Mutating a minibinder against a phosphomevalonate dehydratase small subunit-like domain

The target is a Planctomycetota protein containing a phosphomevalonate dehydratase small subunit-like domain, possibly shown here only in part: MVKGRASGRALVCRAPFSFLGDVDMDTGEIIASGHERRGESIAGRVMIYPETKGSSSGCVVLMVLAKKGRQPAAIVLSKPADPNIVEGAIIAGVTLLCEPDEDLVASVPHGAVVEADAFEGLVRWLEPD

The starting binder has 91 residues: HLSDIEELLDLELNLSPEIKEKLMKMISYLAEEFGFTEEELEVIVRAIIRTVKEHAKDGADEESQNEYVEKFIKQQEKKLGYDFDEEEENQ

The predicted pose of the binder on its target:
Amino acid sequence: MVKGRASGRALVCRAPFSFLGDVDMDTGEIIASGHERRGESIAGRVMIYPETKGSSSGCVVLMVLAKKGRQPAAIVLSKPADPNIVEGAIIAGVTLLCEPDEDLVASVPHGAVVEADAFEGLVRWLEPD
Amino acid sequence: HLSDIEELLDLELNLSPEIKEKLMKMISYLAEEFGFTEEELEVIVRAIIRTVKEHAKDGADEESQNEYVEKFIKQQEKKLGYDFDEEEENQ
């Protein structure tokens, strides 16, 4: 868990996410063929997905995206965070929350404006009804 | 310091001279191209070490470590893939 609070539009993915395979390192656009969110950028988003794959290579990608200002605002994982992505998030300045009490992949609407709060371990909807 | 990074690799892994040289070249490229600090580069190197040790548990031999590191290097070269051979440099 990387402490912080960050807001943005939720980018909800039902499958594990690979920074190495799924995203363009220059833009943060999801480019993987067949990805449910292909064409959307992770930049500034509150990413919500089950787990990260390819952690050592993905760590580099996340850190490069941060140098370009294309990092996500936050990463919210259903499962325990891999140590490499934790360290990458620290360096990239990305709020990281894992193992929330609620199944947020199922409950958070894709595109909703949310705040990830890694101090309290929860995600809040910020838009009114 | 890059020399501290090379010492860390020597302490934690058993890389062949050829693979270690390739890895150190890539680390230098990341530092120069993206302006990573020494501390940030150490994060990358420790991520590599951790992952190699996890994949190579129970006394992983030198070949297994070299294979993983070489795969990592190729993935990063491809991902950084501006390919100055075909397209200029960062077109």
């Amino acid at each position: 868990m990387v402490k912080g609070r960050a807001s943005g539009r939720a980018l909800v993915c039902r499958a594990p996410f690979s920074f190495l395979g799924d995203v363009d390192m220059d833009t943060g656009e999801i480019i993987a063929s067949g990805h449910e969110r292909r064409g959307e950028s992770i930049a500034g988003r509150v990413m919500i997905y089950p787990e990260t794959k390819g952690s050592s290579s993905g760590c580099v990608v996340l850190m490069v995206l941060a140098k370009k200002g294309r990092q996500p605002a936050a990463i919210v994982l259903s499962k325990p965070a891999d140590p490499n992505i934790v360290e990458g998030a620290i360096i990239a300045g990305v709020t990281l929350l894992c193992e929330p009490d609620e199944d947020l992949v199922a409950s958070v609407p894709h595109g909703a404006v949310v705040e990830a709060d890694a101090f309290e371990g929860l995600v809040r909807w910020l838009e009114p009804d | 310091h890059l020399s501290d990074i090379e010492e860390l690799l020597d302490l934690e892994l058993n890389l062949s001279p050829e693979i270690k040289e390739k890895l150190m070249k890539m680390i230098s490229y990341l530092a120069e191209e993206f302006g990573f600090t020494e501390e940030e580069l150490e994060v990358i190197v420790r991520a590599i070490i951790r992952t190699v040790k996890e994949h190579a548990k129970d006394g992983a031999d030198e070949e297994s470590q070299n294979e993983y590191v070489e795969k990592f290097i190729k993935q990063q070269e491809k991902k950084l893939g501006y390919d100055f051979d075909e397209e200029e440099e960062n077109q």

The site is mostly helical. Target Val60, Val61, Met63, Val64 and Ile91 offer nonpolar surface, extended by loop residues Leu20 and Met25. Alongside lie the polar Ser56, Ser57 and Asn84 and the charged Lys67, Lys68 and Glu87. The binder meets them with helices 2, 3 and 4 and a connecting loop.

All structures and binding effects here come from generating and assessing models, not from measurement. Mutations are always in the binder, and each mutant is compared with the template, the best design so far.

Q: Is Phe36Tyr/Ala47Gln/Thr51Leu predicted to raise binding?

A: No, it lowers it sharply. In the template, loop residue Phe36 rests on target Met63, Val64 and Lys67. In helix 3, Ala47 touches target Asn84, and Thr51 hydrogen-bonds to it. The mutant cannot be placed reliably, so the blame cannot be assigned.

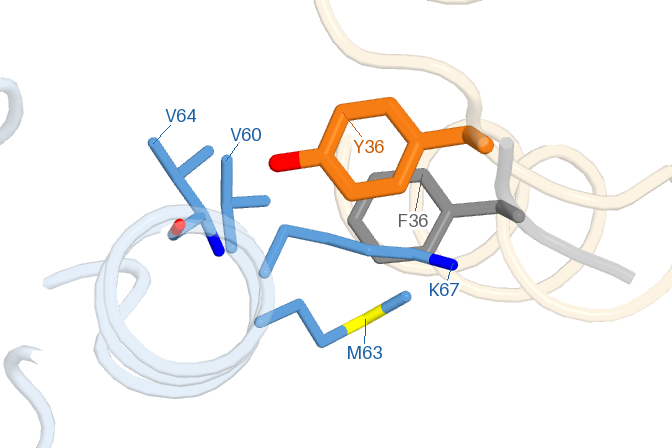
Phe36Tyr near target Val60, Met63, Val64 and Lys67, with the old side chain gray, the new one orange and target residues blue. Only one of the repeated predictions is pictured each time, with dashes for its possible hydrogen bonds; the text follows the consensus of the predictions, so the two can differ.

Q: Should we expect tighter or looser binding after Arg50Gln?

A: Much looser. From helix 3, Arg50 lies against target Pro83, hydrogen-bonds to Asn84 and forms a salt bridge with Glu87. Glutamine is shorter and uncharged, and the mutant finds no convincing placement. The arginine's charge and reach probably both matter.

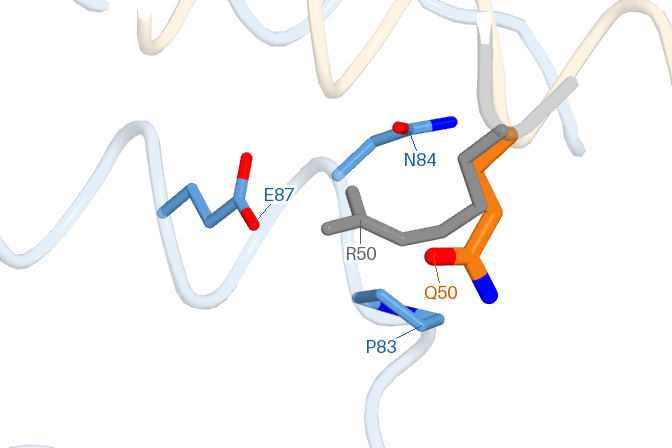
Arg50Gln with target Pro83, Asn84 and Glu87.

Q: Is Thr51Asp favourable or unfavourable for predicted binding?

A: Favourable. Aspartate keeps the threonine's hydrogen bond to target Asn84 and adds bonds to Ser55 and to the side chain and backbone of Ser56. A short carboxylate seems well matched to this cluster of donors. This mutant becomes the template.

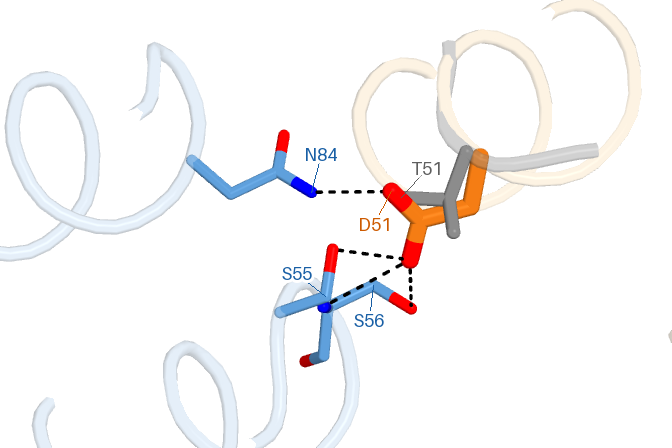
Thr51Asp with target Ser55, Ser56 and Asn84.

Q: Is Phe34Glu/Gln76Leu/Lys79Asn expected to bind more tightly than the template?

A: No, less tightly. In helix 2, Glu34 trades packing on target Val64 for a salt bridge with Lys68. In helix 4, Leu76 reaches target Met25 but cannot hydrogen-bond to Ser57, while the shorter Asn79 loses target Val61 and the Val23 backbone. The gains apparently do not cover the combined losses.

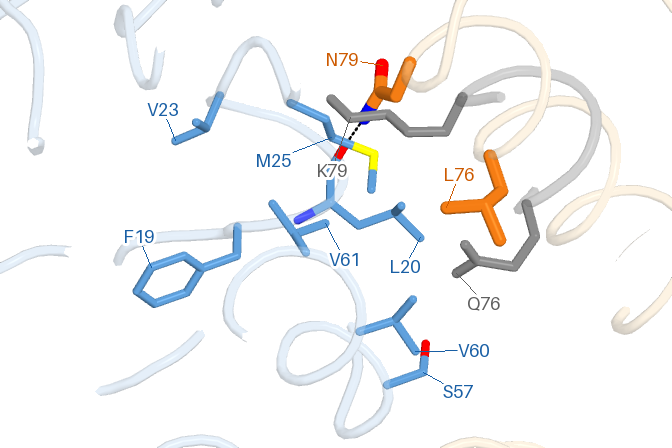
Lys79Asn and Gln76Leu with target Phe19, Leu20, Val23, Met25, Ser57, Val60 and Val61.

Q: Would Ala47Phe count as affinity-maturing in the model?

A: No, it erodes affinity. The ring keeps alanine's contacts with target Ser56 and Asn84 and adds Cys59 and Glu87. However, binder Leu30, Glu40 and Arg50 lose their packing on target Val60, Met63 and Pro83, respectively. In this template, the extra bulk may nudge the partners apart.

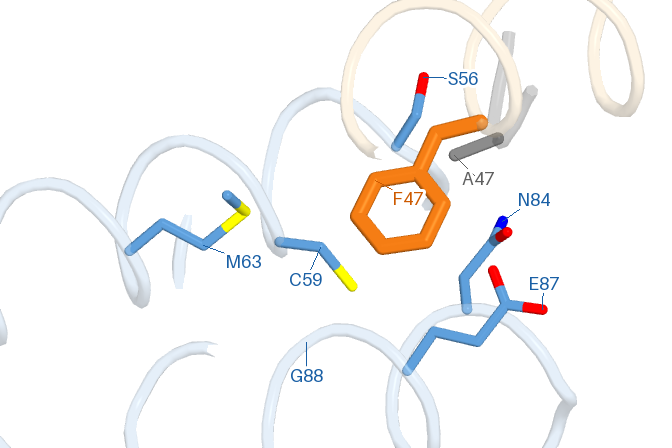
Ala47Phe with target Ser56, Cys59, Met63, Asn84, Glu87 and Gly88.

Q: Does Phe36His raise predicted binding?

A: It doesn't; it lowers it greatly, and no dependable arrangement of the complex emerges. Histidine is still aromatic, but smaller and more polar. It is probably a poor substitute for phenylalanine against target Met63, Val64 and the hydrocarbon stem of Lys67.

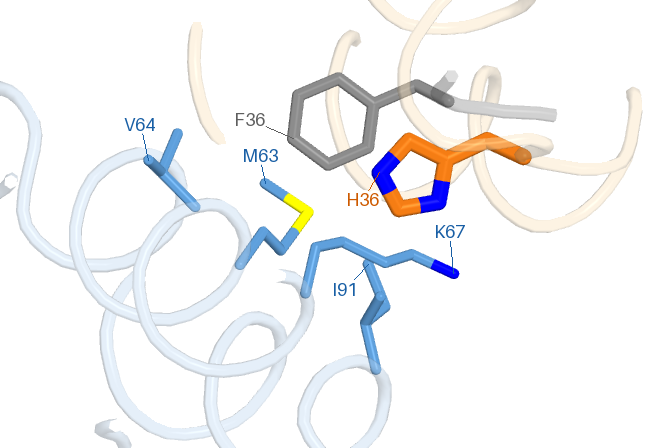
Phe36His with target Met63, Val64, Lys67 and Ile91.

Q: Is modelled binding tighter or looser after Asp51Glu?

A: Far looser. Glutamate still hydrogen-bonds to target Ser56, but loses the bonds to Ser55 and Asn84. Binder Phe72 also leaves target Val60, and Gln76 loses the target Ser57 backbone. The charge is unchanged, so the extra methylene presumably spoils the geometry.

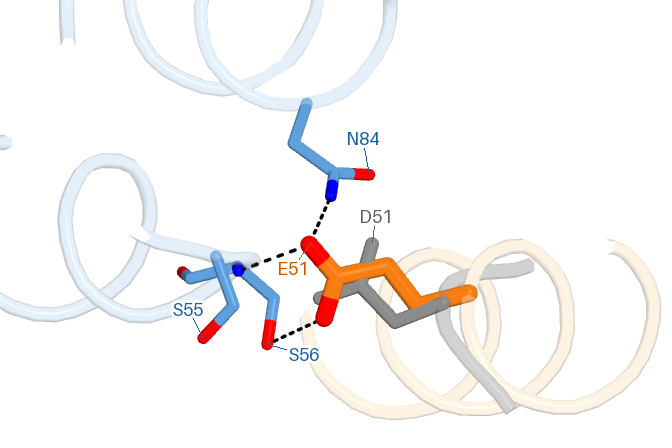
Asp51Glu with target Ser55, Ser56 and Asn84.

Q: Does Gln76Met look favourable or unfavourable for computed binding?

A: Neither; it looks neutral. Methionine gives up the hydrogen bonds to target Ser57 and the contact with Val60, settling against Met25. Elsewhere, binder Phe72 gains target Leu20, while Asp51 loses its bond to target Asn84. The exchanges seem to balance, and the template keeps Gln76.

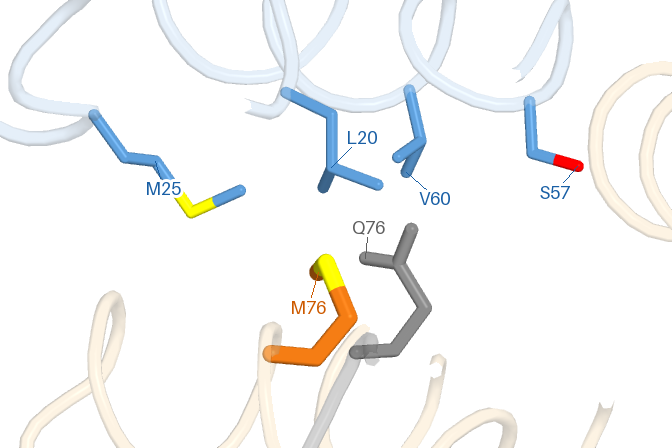
Gln76Met with target Leu20, Met25, Ser57 and Val60.

Q: Is Phe34Gln/Gly35Glu/Ile44Trp predicted to outbind the template?

A: No, it binds far less tightly. Gln34 still touches target Val64, and the Glu35 backbone bonds to target Lys67. In helix 3, Trp44 keeps isoleucine's contact with target Val60 but loses Met63, and binder Asp51 lets go of target Asn84. Crowding by tryptophan is plausible, though a lost ring and a less flexible loop could also contribute.

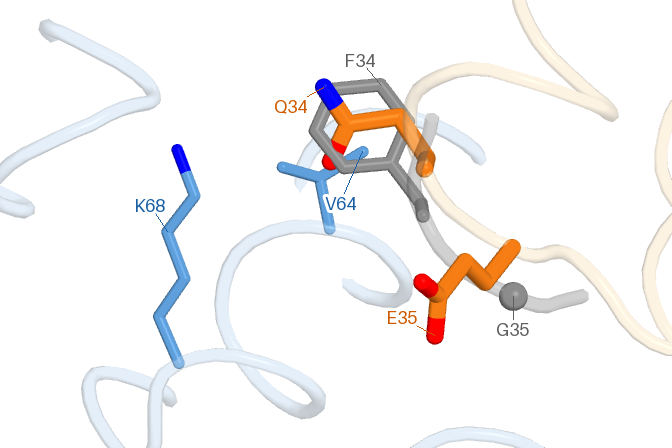
Phe34Gln and Gly35Glu with target Val64 and Lys68.

Q: Would Phe36Ile be expected to mature affinity?

A: No, it erodes it. Isoleucine holds on to target Met63 and Lys67 but misses Val64, and binder Ile44 and Phe72 come away from target Val60. The penalty is milder than with histidine, suggesting that position 36 needs both nonpolar character and a ring's breadth.

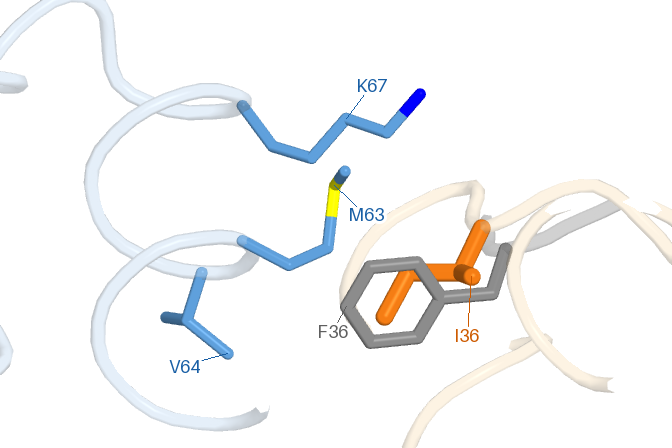
Phe36Ile with target Met63, Val64 and Lys67.

Q: Does the model have Ile44Val raising binding?

A: It does. Valine covers the same target residues, Val60 and Met63, with one carbon fewer, and binder Glu39 now reaches target Ile91. The smaller side chain may let helix 3 seat more comfortably. Val44 joins Asp51 in the template.

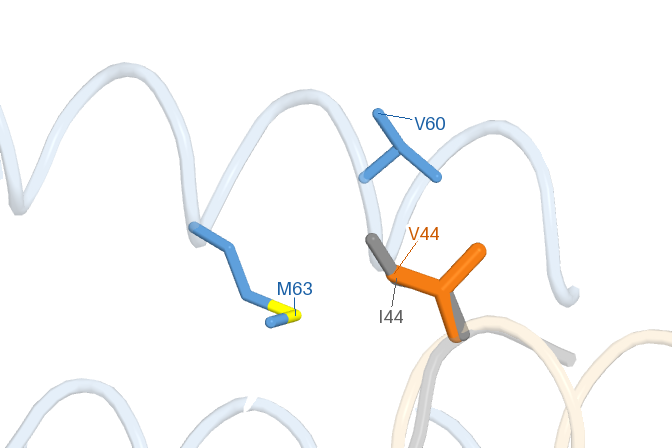
Ile44Val with target Val60 and Met63.

Q: Is the prediction for Arg50Asp tighter or looser binding?

A: Much looser. Aspartate retains a hydrogen bond to target Asn84 but loses Pro83 and the salt bridge with Glu87, which it would now tend to repel. As with glutamine, the likely problem is the absence of a long, positive side chain.

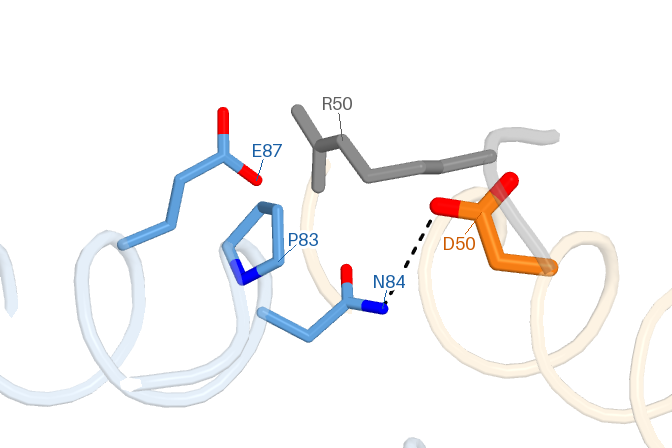
Arg50Asp with target Pro83, Asn84 and Glu87.

Q: Should Gln76Tyr be favourable or unfavourable for modelled binding?

A: Unfavourable. Tyrosine adds packing on target Leu20, Met25 and Val61 and keeps the bond to the Ser57 backbone, though not to its side chain. Meanwhile, binder Leu30, Ala47 and Asp51 lose contacts with target Val60, Ser56 and Asn84, respectively. The local gain seems to cost the overall fit.

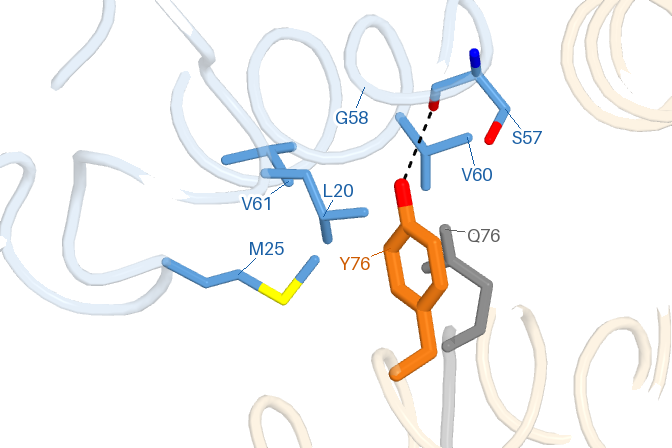
Gln76Tyr with target Leu20, Met25, Ser57, Gly58, Val60 and Val61.

Q: Does Asp51His/Gln75Arg/Gln76Asp bind more tightly than the template in the prediction?

A: No, far less tightly. His51 merely rests on target Ser56, without aspartate's hydrogen bonds. Arg75 abandons target Leu20 and Ser57 and only grazes Ser55. Asp76 bonds to target Ser55 and Ser57 but leaves Val60. Dismantling this polar network probably hurts, though no single mutation is isolated.

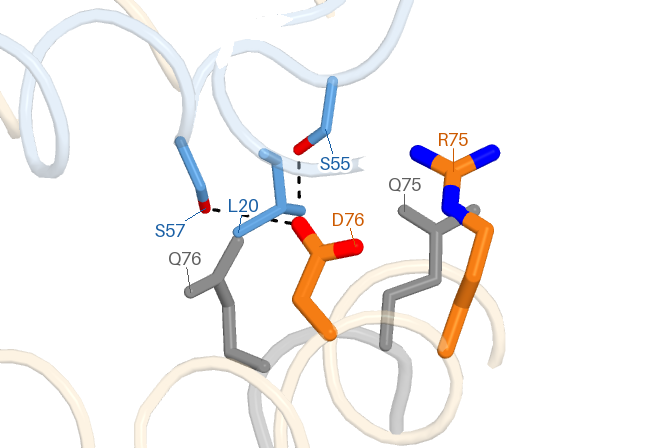
Gln76Asp and Gln75Arg with target Leu20, Ser55 and Ser57, the old binder superimposed on the new pose.

Q: Is Ala47Phe/Gln65Ser/Leu80Phe predicted to be affinity-maturing?

A: Yes, it matures affinity. Phe47 extends alanine's footprint to target Cys59 and Met63, although binder Asp51 loses the target Ser56 backbone. In helix 4, Phe80 sits on target Met25 as leucine did, and position 65 has no lasting contact before or after. Ala47Phe alone did worse earlier, so Val44 may have made room for it, or the accompanying mutations may supply the gain. All three enter the template.

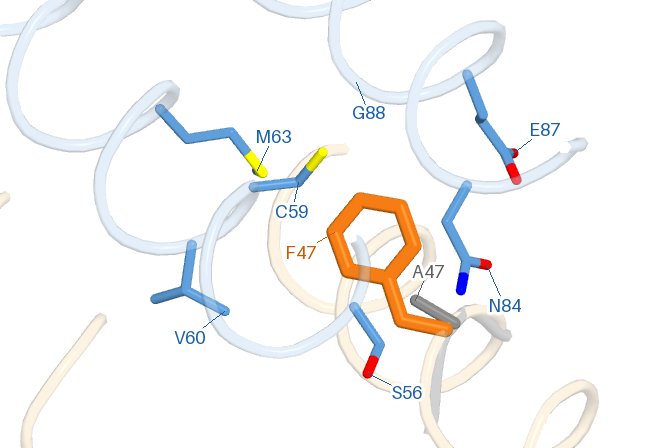
Ala47Phe with target Ser56, Cys59, Val60, Met63, Asn84, Glu87 and Gly88.

Q: Is Lys57Gly expected to raise binding?

A: It is. Neither lysine nor glycine at this binder loop position touches the target consistently, so the contacts offer no explanation. Glycine might ease the turn between helices, but that is conjecture. Gly57 is carried forward.

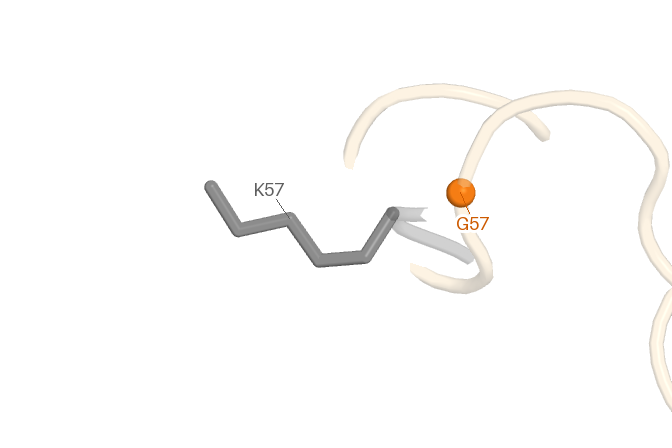
Lys57Gly, with no target residue near enough to draw.

Q: On this template, is computed binding tighter or looser after Gln76Met?

A: Looser. Methionine touches target Ser57 and Val60 but forfeits the hydrogen bond to the Ser57 backbone. Binder Arg46 also loses its salt bridge with target Glu87, and Phe72 leaves target Val60. The same mutation was neutral earlier, so its cost evidently depends on the surroundings.

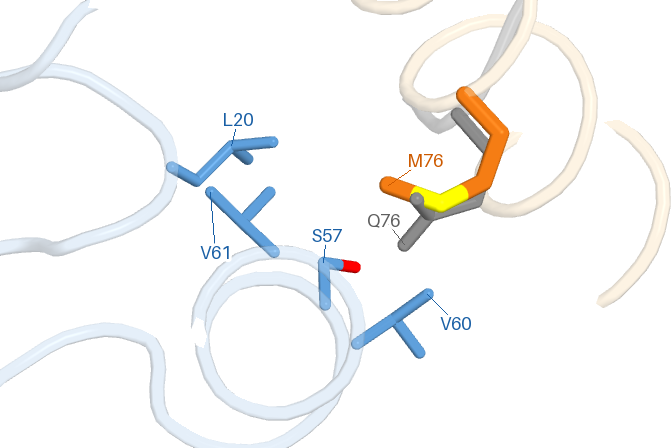
Gln76Met with target Leu20, Ser57, Val60 and Val61.

Q: Is Glu7Ser predicted to be favourable or unfavourable for binding?

A: Neither, really. Position 7 lies in helix 1, and neither side chain engages the target steadily, which fits a flat result. The template keeps Glu7.

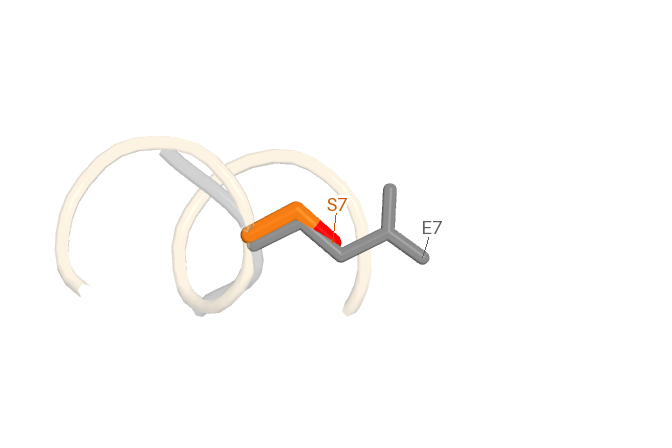
Glu7Ser, with no target residue close enough to show.

Q: Should we expect Phe34Asp/Thr37Val/Phe47Trp to bind more tightly than the template?

A: No, far less tightly. Before mutation, Phe34 covers target Val64 and Lys68, loop residue Thr37 just brushes target Lys67, and Phe47 nestles among target Ser56, Cys59, Val60, Met63 and Asn84. The mutant yields no trustworthy complex. A charge beside target Val64 or an oversized ring at 47 could be responsible.

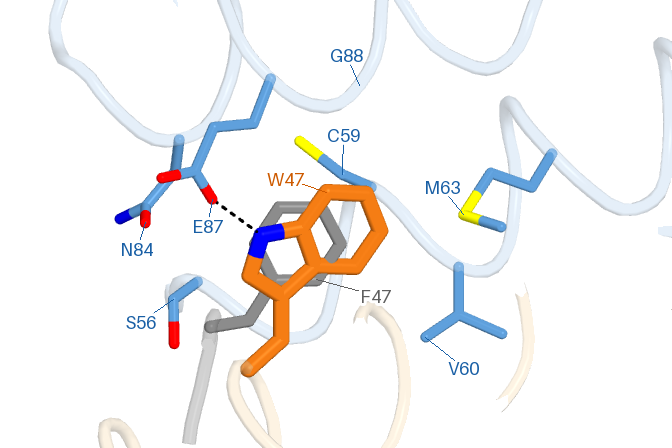
Phe47Trp with target Ser56, Cys59, Val60, Met63, Asn84, Glu87 and Gly88.

The best design overall carries Ile44Val/Ala47Phe/Thr51Asp/Lys57Gly/Gln65Ser/Leu80Phe. It is predicted to bind far better than the start, with a confidently modelled interface.

Its sequence is: HLSDIEELLDLELNLSPEIKEKLMKMISYLAEEFGFTEEELEVVVRFIIRDVKEHAGDGADEESSNEYVEKFIKQQEKKFGYDFDEEEENQ

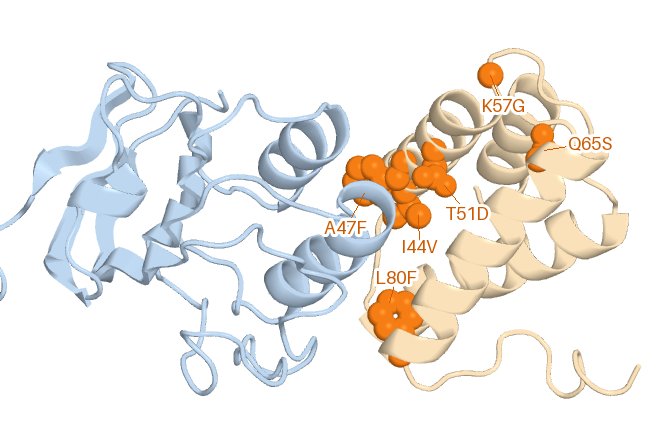
The final complex, with the target pale blue, the binder pale orange and side chains that differ from the start as orange spheres.

What, then, does this target want? The predictions favour a well-fitted nonpolar cover over target Met25, Val60, Met63 and Val64, supplied by binder Leu30, Phe34, Phe36, Val43, Val44, Phe47, Phe72 and Phe80. Position 36 prefers phenylalanine to histidine or isoleucine, and 44 prefers valine to isoleucine. The case for rings at 34, 47 and 80 is less direct, resting on combined mutations.

Around that core, the predictions favour polar groups of the right length. Binder Arg50, joined by Arg46, pairs with target Glu87, and Glu40 pairs with target Lys67. Gln75 and Gln76 hydrogen-bond to target Ser57, while Lys79 reaches the target backbone at Leu20 and Val23. At 51, aspartate beats both threonine and glutamate, although its contacts are not among those seen in the final interface. Glycine is preferred to lysine at binder position 57, for reasons that remain unclear.

The models argue against removing the positive charge at 50, making 36 polar, lengthening the acid at 51, or adding bulk, such as tyrosine at 76, that gains local contacts while loosening others.